The target is a DUF2383 domain-containing protein from Fulvivirga. Its binding site lies across helices whose surface mixes charged side chains with a few hydrophobic ones.

Target sequence: MSSEKKAIKDVLDICHDGIKGYEQAAKDIHNEEFRTIFNRLAQQRKLFIEELKNDMRDRGAELEDTGTIKGYFHRNWLDLKAKFSEKEDTVIIDEARTGEKEALEVYEKAINSDVPRYIKDRLEQQKRLIAGAIEQLNEFEREVTAHHGSSI

The starting design is a 65-residue minibinder, two helices joined by a loop: MSRFAKSLIISFTFFLESLEILASSAGSMDPEEFRELLDEIIENFKEDVEVAIREERERRRRRRR

Structure prediction before any mutation:
């Protein structure tokens, strides 16, 4: 597989992993407002995939995304059900934050590879939105923590 | 800023970002696919607003007691 094709595949795979991870986090989280955030992050990843597909289609480039994830599942986001009733919302939020940081690393690696300029530009835009998502998680967690301490 | 206001701002930010992504892809997208994604984005935002309102009402109820 060429360096370009591998870089694009890695990004598509981490986006698909993110969809599954955020959908699972939304199922496990108790706080309804965090549930909406996780569902919007899953939707964001779906849009990222479509955006890349459209960019490549417009340029006649070959795309290898089948929508099926094979061997690229994000392990930290895998099945939380064994500890489901024991997990605090903060643990779920921390796992989501870790997954976002891993996504940033995959994006950085792809941006620094031999991908065409139009791909680099798109990945930079998507990376900025991922970084914004980390900030939103941090900001809202601070809000939840403040209310948790004052609810007694 | 209140927790209710923060929740709405976050939901609105995702809504606007999603619309910008969809708009940037509109010229290269099948019209039915575009419409389906647009409808999904709108319905998601409506749901997010409903959740924010419900959660704020529940918090106010708890504070009265």
């Amino acid at each position: 597989m060429s360096s370009e094709k591998k870089a694009i595949k890695d990004v598509l795979d981490i986006c698909h992993d993110g969809i599954k991870g955020y959908e699972q986090a939304a199922k496990d989280i108790h706080n309804e407002e965090f549930r909406t955030i996780f569902n919007r992050l899953a939707q964001q990843r779906k849009l990222f995939i479509e955006e890349l597909k459209n960019d490549m289609r417009d340029r006649g480039a070959e795309l290898e995304d089948t929508g099926t994830i094979k061997g690229y599942f994000h392990r930290n986001w895998l099945d939380l059900k064994a500890k489901f009733s024991e997990k605090e919302d903060t643990v779920i939020i921390d796992e989501a934050r870790t997954g976002e940081k891993e996504a940033l690393e995959v994006y950085e690696k792809a941006i620094n590879s031999d991908v065409p300029r139009y791909i680099k530009d798109r990945l930079e835009q998507q990376k900025r939105l991922i970084a914004g998502a980390i900030e939103q998680l941090n900001e809202f967690e601070r809000e939840v923590t403040a209310h948790h301490g004052s609810s007694i | 800023m209140s927790r209710f206001a923060k929740s709405l701002i976050i939901s609105f930010t995702f809504f606007l970002e999603s619309l910008e992504i969809l708009a940037s892809s509109a010229g290269s997208m099948d019209p039915e696919e575009f419409r389906e994604l647009l409808d999904e984005i709108i319905e998601n935002f409506k749901e997010d607003v409903e959740v924010a309102i419900r959660e704020e009402r529940e918090r106010r109820r708890r504070r009265r007691r």

Nothing here is measured in a laboratory: all structures and outcomes are computed predictions.

The first design changes binder serine 18 to aspartate, in the first helix, where the serine grazes target Leu47. Predicted binding is greatly reduced. The variant has no reliable placement on the target, possibly because a charge is costly beside a hydrophobic leucine. The starting sequence remains the working design.

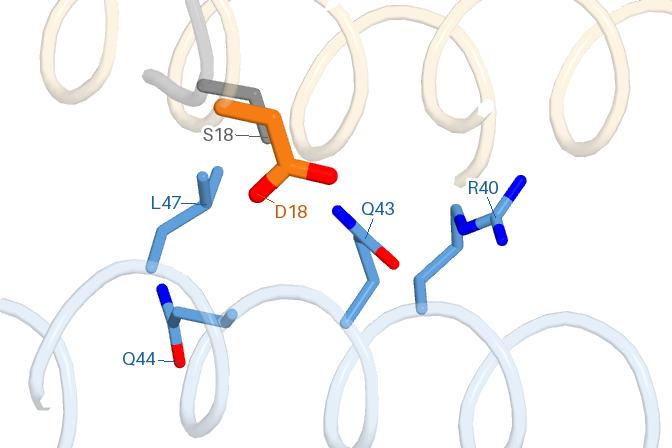
Serine 18 to aspartate near target Arg40, Gln43, Gln44 and Leu47, with the old side chain gray, the new orange and target residues blue. These views use one predicted model apiece and draw its polar contacts as dashes; the text counts only contacts that most of the models share.

The next replacement is aspartate 30 to serine, at a binder loop position with no steady target contact. The modelled interaction suffers badly, and Asp30 stays. No dependable complex emerges, a result the contacts do not explain.

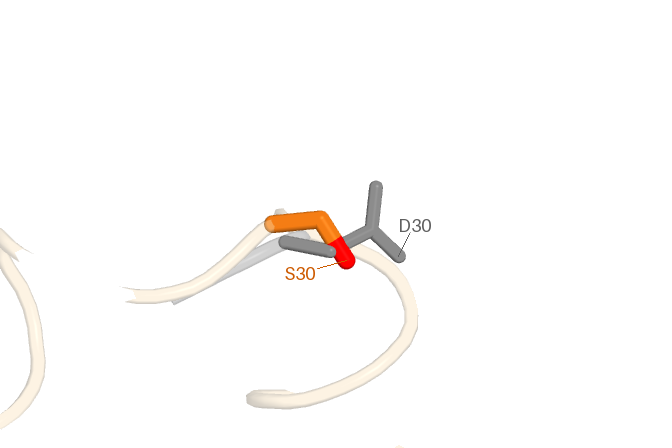
Aspartate 30 to serine, with no target residue near enough to draw.

Also in the loop, serine 28 to glycine replaces a residue that rests on target Asn54 and makes a backbone hydrogen bond with target Arg57. This variant is predicted to bind better and becomes the working design. Gly28 only brushes target Asn54, Arg57 and Asp58, so the gain may come from the wider range of backbone shapes that glycine allows.

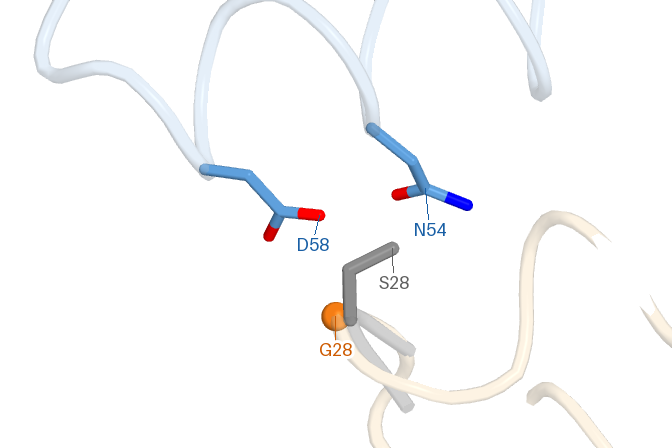
Serine 28 to glycine, with target Asn54 and Asp58.

The next design combines methionine 1 to asparagine, serine 11 to glycine, serine 24 to alanine and valine 51 to leucine. Binder Met1 and Ser11 graze target Glu143 and Thr36 respectively, Ser24 hydrogen-bonds to target Glu51, and Val51 lies against target Glu32. Computed binding falls steeply, and the set is discarded. No placement is convincing. A lost hydroxyl or a glycine within a helix could be responsible, but the effects cannot be separated.

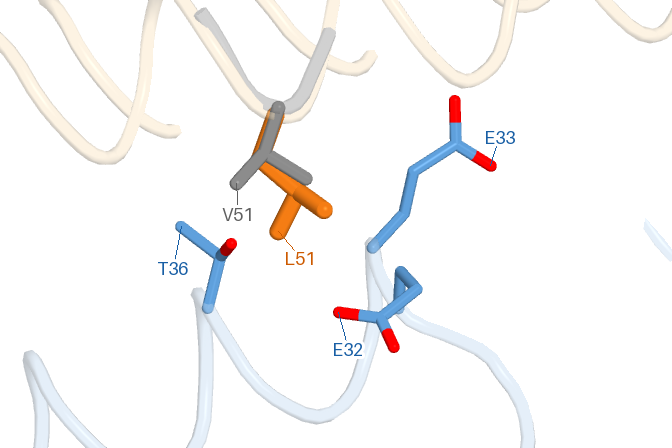
Valine 51 to leucine, overlaid on the earlier pose, with target Glu32, Glu33 and Thr36.

Isoleucine 10 to glutamine replaces a first-helix side chain nestled against target Ile37, Gln136 and Phe140. The predicted interaction benefits, and the replacement is kept. Gln10 merely skims target Glu139, and binder Arg3 and Ser7 lose some packing. However, binder Ser11 gains a hydrogen bond to target Arg40, Phe14 meets target Gln44, and Leu22 meets target Leu47. Releasing one end of the helix may let the rest settle more favorably.

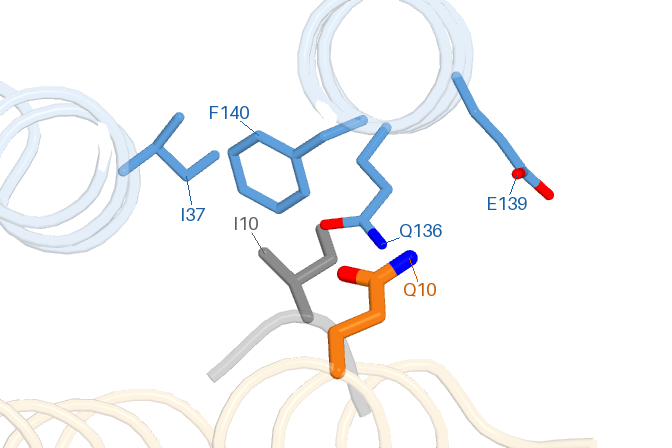
Isoleucine 10 to glutamine, with target Ile37, Gln136, Glu139 and Phe140.

Glycine 27 to proline, glutamate 40 to arginine, glutamate 47 to arginine and arginine 54 to methionine come together. Binder Gly27 brushes target Asn54, while Glu40, Glu47 and Arg54 in the second helix form salt bridges with target Lys46, Arg35 and Glu32 respectively. The variant is expected to bind far worse and is dropped. It has no trustworthy docked position, plausibly because these charge pairs are broken, though the proline may also distort the loop.

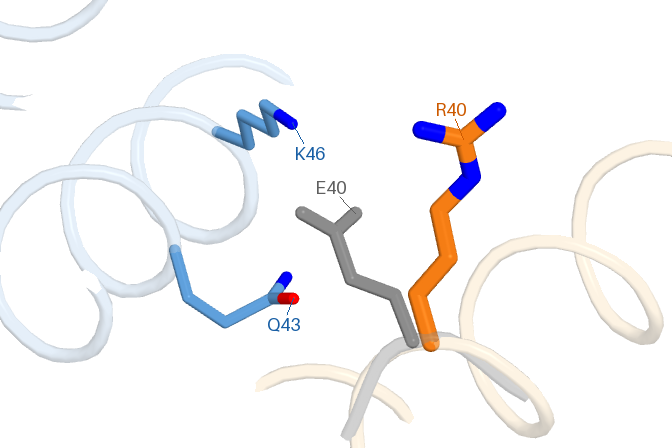
Glutamate 40 to arginine, overlaid on the earlier pose, with target Gln43 and Lys46.

Another design joins arginine 3 to phenylalanine, serine 24 to leucine, serine 25 to threonine and arginine 59 to glutamate. Both binder arginines pair with target Glu33, and Arg3 also leans on target Phe140. Ser24 has a backbone hydrogen bond with target Asn54, which Ser25 grazes. Predicted binding drops sharply, so none is kept. The binder's position becomes uncertain, perhaps partly because target Glu33 loses its positive partners.

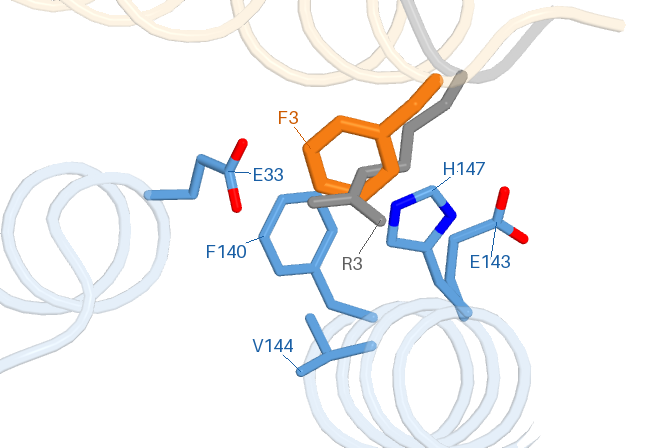
Arginine 3 to phenylalanine, with target Glu33, Phe140, Glu143, Val144 and His147.

Serine 18 to aspartate returns, now in a binder carrying Gly28 and Gln10, with the serine still just reaching target Leu47. The computed interaction suffers severely, and Ser18 stays. Again no reliable complex forms, consistent with a penalty for charge near the leucine.

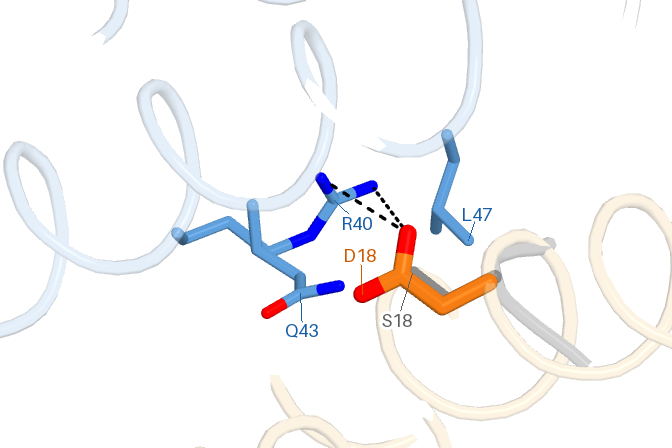
Serine 18 to aspartate, with target Arg40, Gln43 and Leu47.

In the second helix, aspartate 48 to glutamine replaces a salt-bridge partner of target Arg40. The variant is predicted to bind worse and is set aside. Gln48 lies against target Thr36 and Arg40, and hydrogen bonds to target Gln43 appear elsewhere, but these apparently do not make up for the lost charge pair.

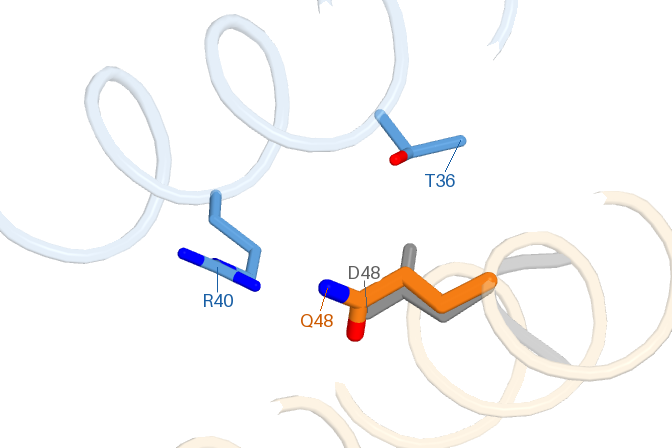
Aspartate 48 to glutamine, with target Thr36 and Arg40.

Phenylalanine 14 to tryptophan enlarges a first-helix ring that sits on target Arg40 and Gln44. Modelled binding is essentially unchanged, and the working design keeps Phe14. The tryptophan also reaches target Leu41, but binder Arg3 leaves target Phe140 and binder Ser11 loses its hydrogen bond to target Arg40. Gains and losses may cancel.

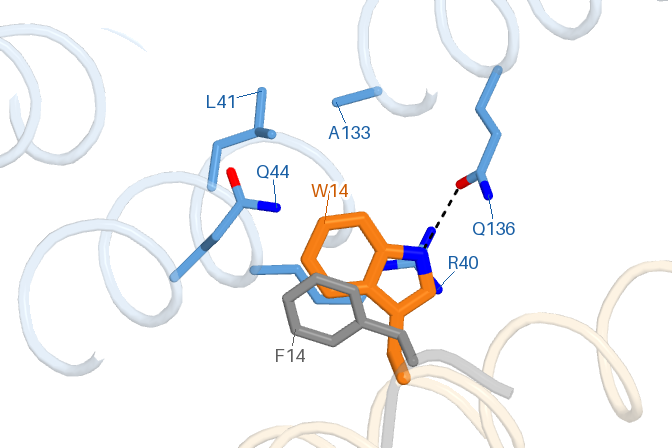
Phenylalanine 14 to tryptophan, with target Arg40, Leu41, Gln44, Ala133 and Gln136.

One turn along, glutamate 17 to methionine alters a residue in slight contact with target Leu129. The predicted interaction suffers, so Glu17 remains. Met17 does pack against that leucine, while the same Arg3 and Ser11 contacts disappear from the binder. Since the previous design tolerates those losses, the contacts give no clear explanation.

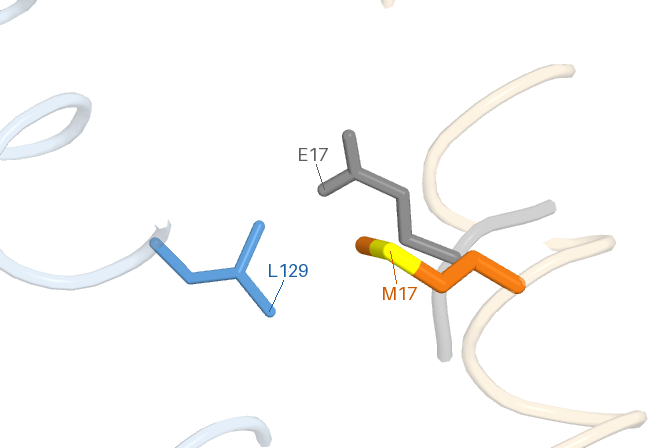
Glutamate 17 to methionine, with target Leu129.

Aspartate 48 to glutamate lengthens the binder acid paired with target Arg40. The variant is expected to bind about as well, and Asp48 stays. Glu48 preserves the salt bridge and also touches target Thr36. Glutamine is similar in size but fares worse, which suggests that charge matters more than length here.

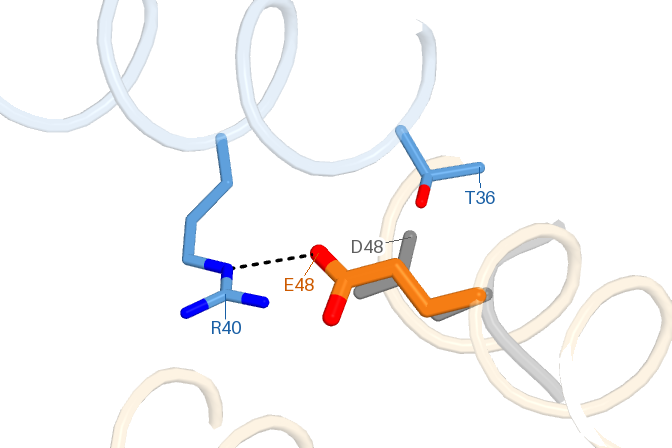
Aspartate 48 to glutamate, with target Thr36 and Arg40.

Serine 7 to methionine changes a first-helix residue that skims target Glu33. Computed binding hardly moves, and the replacement is not retained. Met7 rests on that glutamate, and hydrogen bonds to target Gln43 form elsewhere. A hydrophobic side chain probably gains little from a charged neighbor.

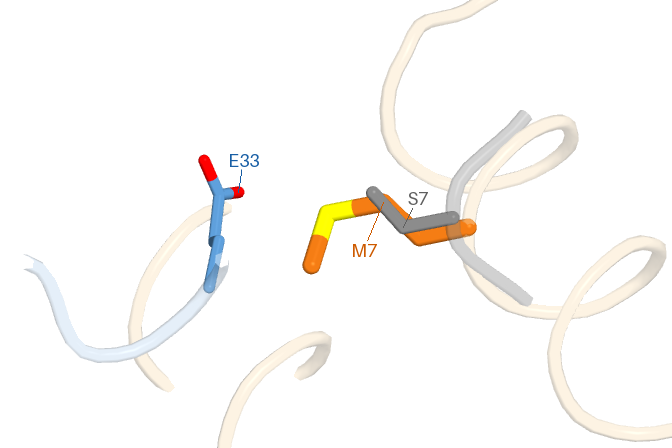
Serine 7 to methionine, with target Glu33.

Arginine 54 to tyrosine replaces a second-helix residue that pairs with target Glu32 but also lies near the positive target Arg35. The modelled interaction suffers greatly, and Arg54 stays. Tyr54 scarcely reaches the glutamate, suggesting that the salt bridge outweighs any repulsion between the arginines.

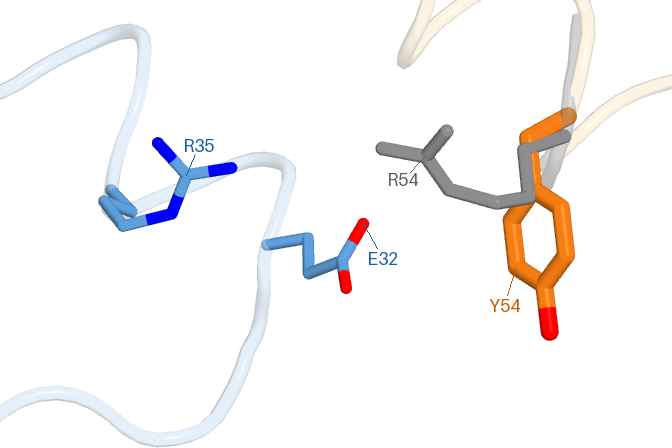
Arginine 54 to tyrosine, with target Glu32 and Arg35.

The next design combines serine 7 to asparagine, glutamine 10 to asparagine, phenylalanine 14 to tryptophan and glutamate 33 to arginine. Binder Ser7 and Gln10 graze target Glu33 and Glu139 respectively, Phe14 sits on target Arg40 and Gln44, and the binder's own Glu33 lies near target Glu50. The variant is predicted to bind better, and all four replacements enter the working design.

Binder Asn7 now hydrogen-bonds to target Glu33, and Asn10 brushes target Arg40. Trp14 adds packing with target Leu41 and a hydrogen bond to target Gln136, while Arg33 forms a salt bridge with target Glu50. Turning repulsion into attraction is a plausible contribution, but no single replacement can be credited, and tryptophan alone makes little difference in the earlier design.

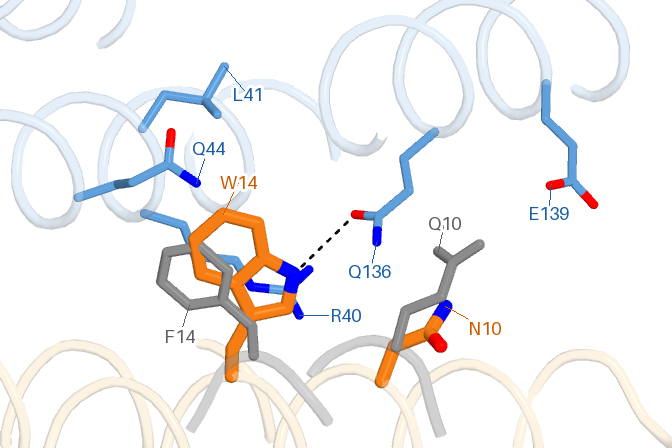
Phenylalanine 14 to tryptophan and glutamine 10 to asparagine, with target Arg40, Leu41, Gln44, Gln136 and Glu139.

Tryptophan 14 to glutamate comes with isoleucine 21 to tyrosine, serine 25 to histidine and glycine 28 to tyrosine. Binder Trp14 has the contacts just described, Ile21 covers target Leu47 and Glu51, Ser25 meets target Glu50, and Gly28 skims target Arg57. Predicted binding is much reduced, and the set is rejected. No credible arrangement is found. Removing the large ring while crowding the other positions may spoil the fit.

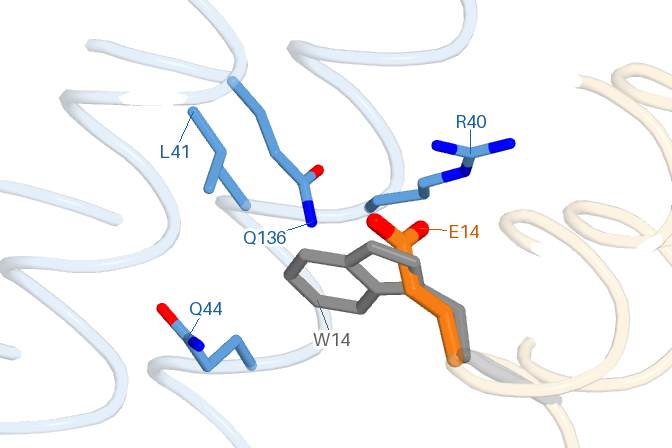
Tryptophan 14 to glutamate, overlaid on the earlier pose, with target Arg40, Leu41, Gln44 and Gln136.

Serine 25 to alanine removes a hydroxyl from a first-helix residue lying against target Glu50. The computed interaction is largely unaffected, and Ser25 stays. Ala25 contacts target Glu50 and Glu51, so a small side chain seems to suffice, with or without the hydroxyl.

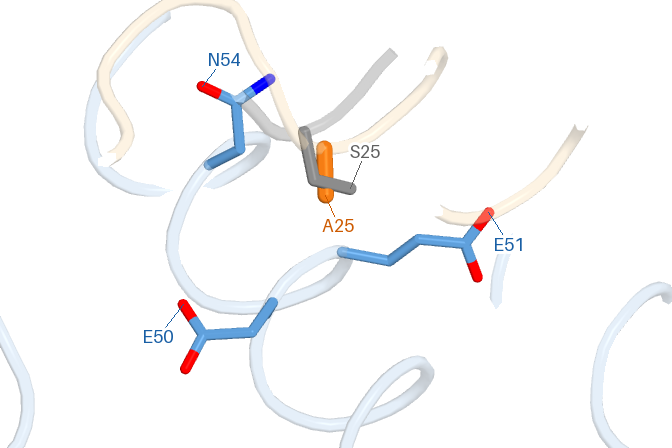
Serine 25 to alanine, with target Glu50, Glu51 and Asn54.

Glutamate 17 to glutamine neutralizes a binder residue that now has no lasting target contact. The variant is predicted to bind much the same and is not adopted. Gln17 also stays clear of the target, which probably explains why the charge matters little.

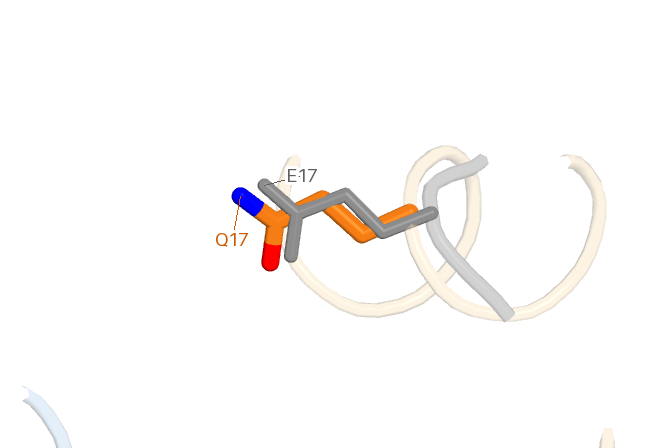
Glutamate 17 to glutamine, with no target residue near enough to draw.

Serine 18 to aspartate is tried in the present working design, where the serine still grazes target Leu47. Modelled binding is reduced, and Ser18 is retained. This time Asp18 forms a salt bridge with target Arg40 and presses against the leucine. The cost of stripping water from the carboxylate may exceed what the bridge repays.

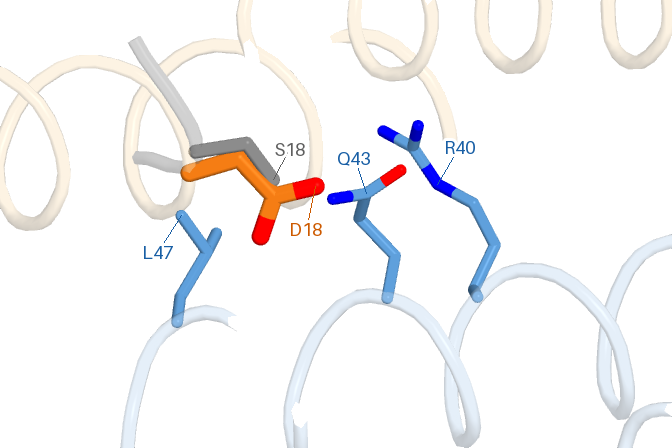
Serine 18 to aspartate, beside target Arg40, Gln43 and Leu47.

The best design overall carries Asn7, Asn10, Trp14, Gly28 and Arg33. It has a confidently modelled interface and is predicted to bind far better than the starting design.

Final sequence: MSRFAKNLINSFTWFLESLEILASSAGGMDPERFRELLDEIIENFKEDVEVAIREERERRRRRRR

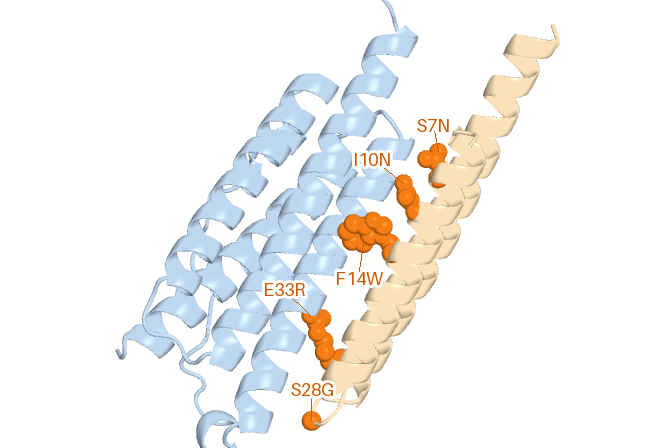
The final complex, with the target pale blue, the binder pale orange and side chains that differ from the start as orange spheres.

For this target, the predictions favor a binder with a hydrophobic center and matched charges around it. The center has an aromatic residue at binder position 14, against target Arg40, Leu41 and Gln44, with binder Ile21, Leu22 and Ile41 around target Leu47. Among the charges, single replacements best support an acid at position 48 for target Arg40 and arginine at 54 for target Glu32. Less directly supported are binder Arg3, Lys6, Arg33, Glu40 and Glu47, which pair with target Glu33, Glu143, Glu50, Lys46 and Arg35 respectively.

The predictions also favor glycine at binder position 28 and a polar amide over isoleucine at 10, and they accept either serine or alanine at 25. They disfavor aspartate at 18, methionine at 17, serine in place of Asp30, and loss of the charges at 48 or 54, even where the replacement brings new contacts.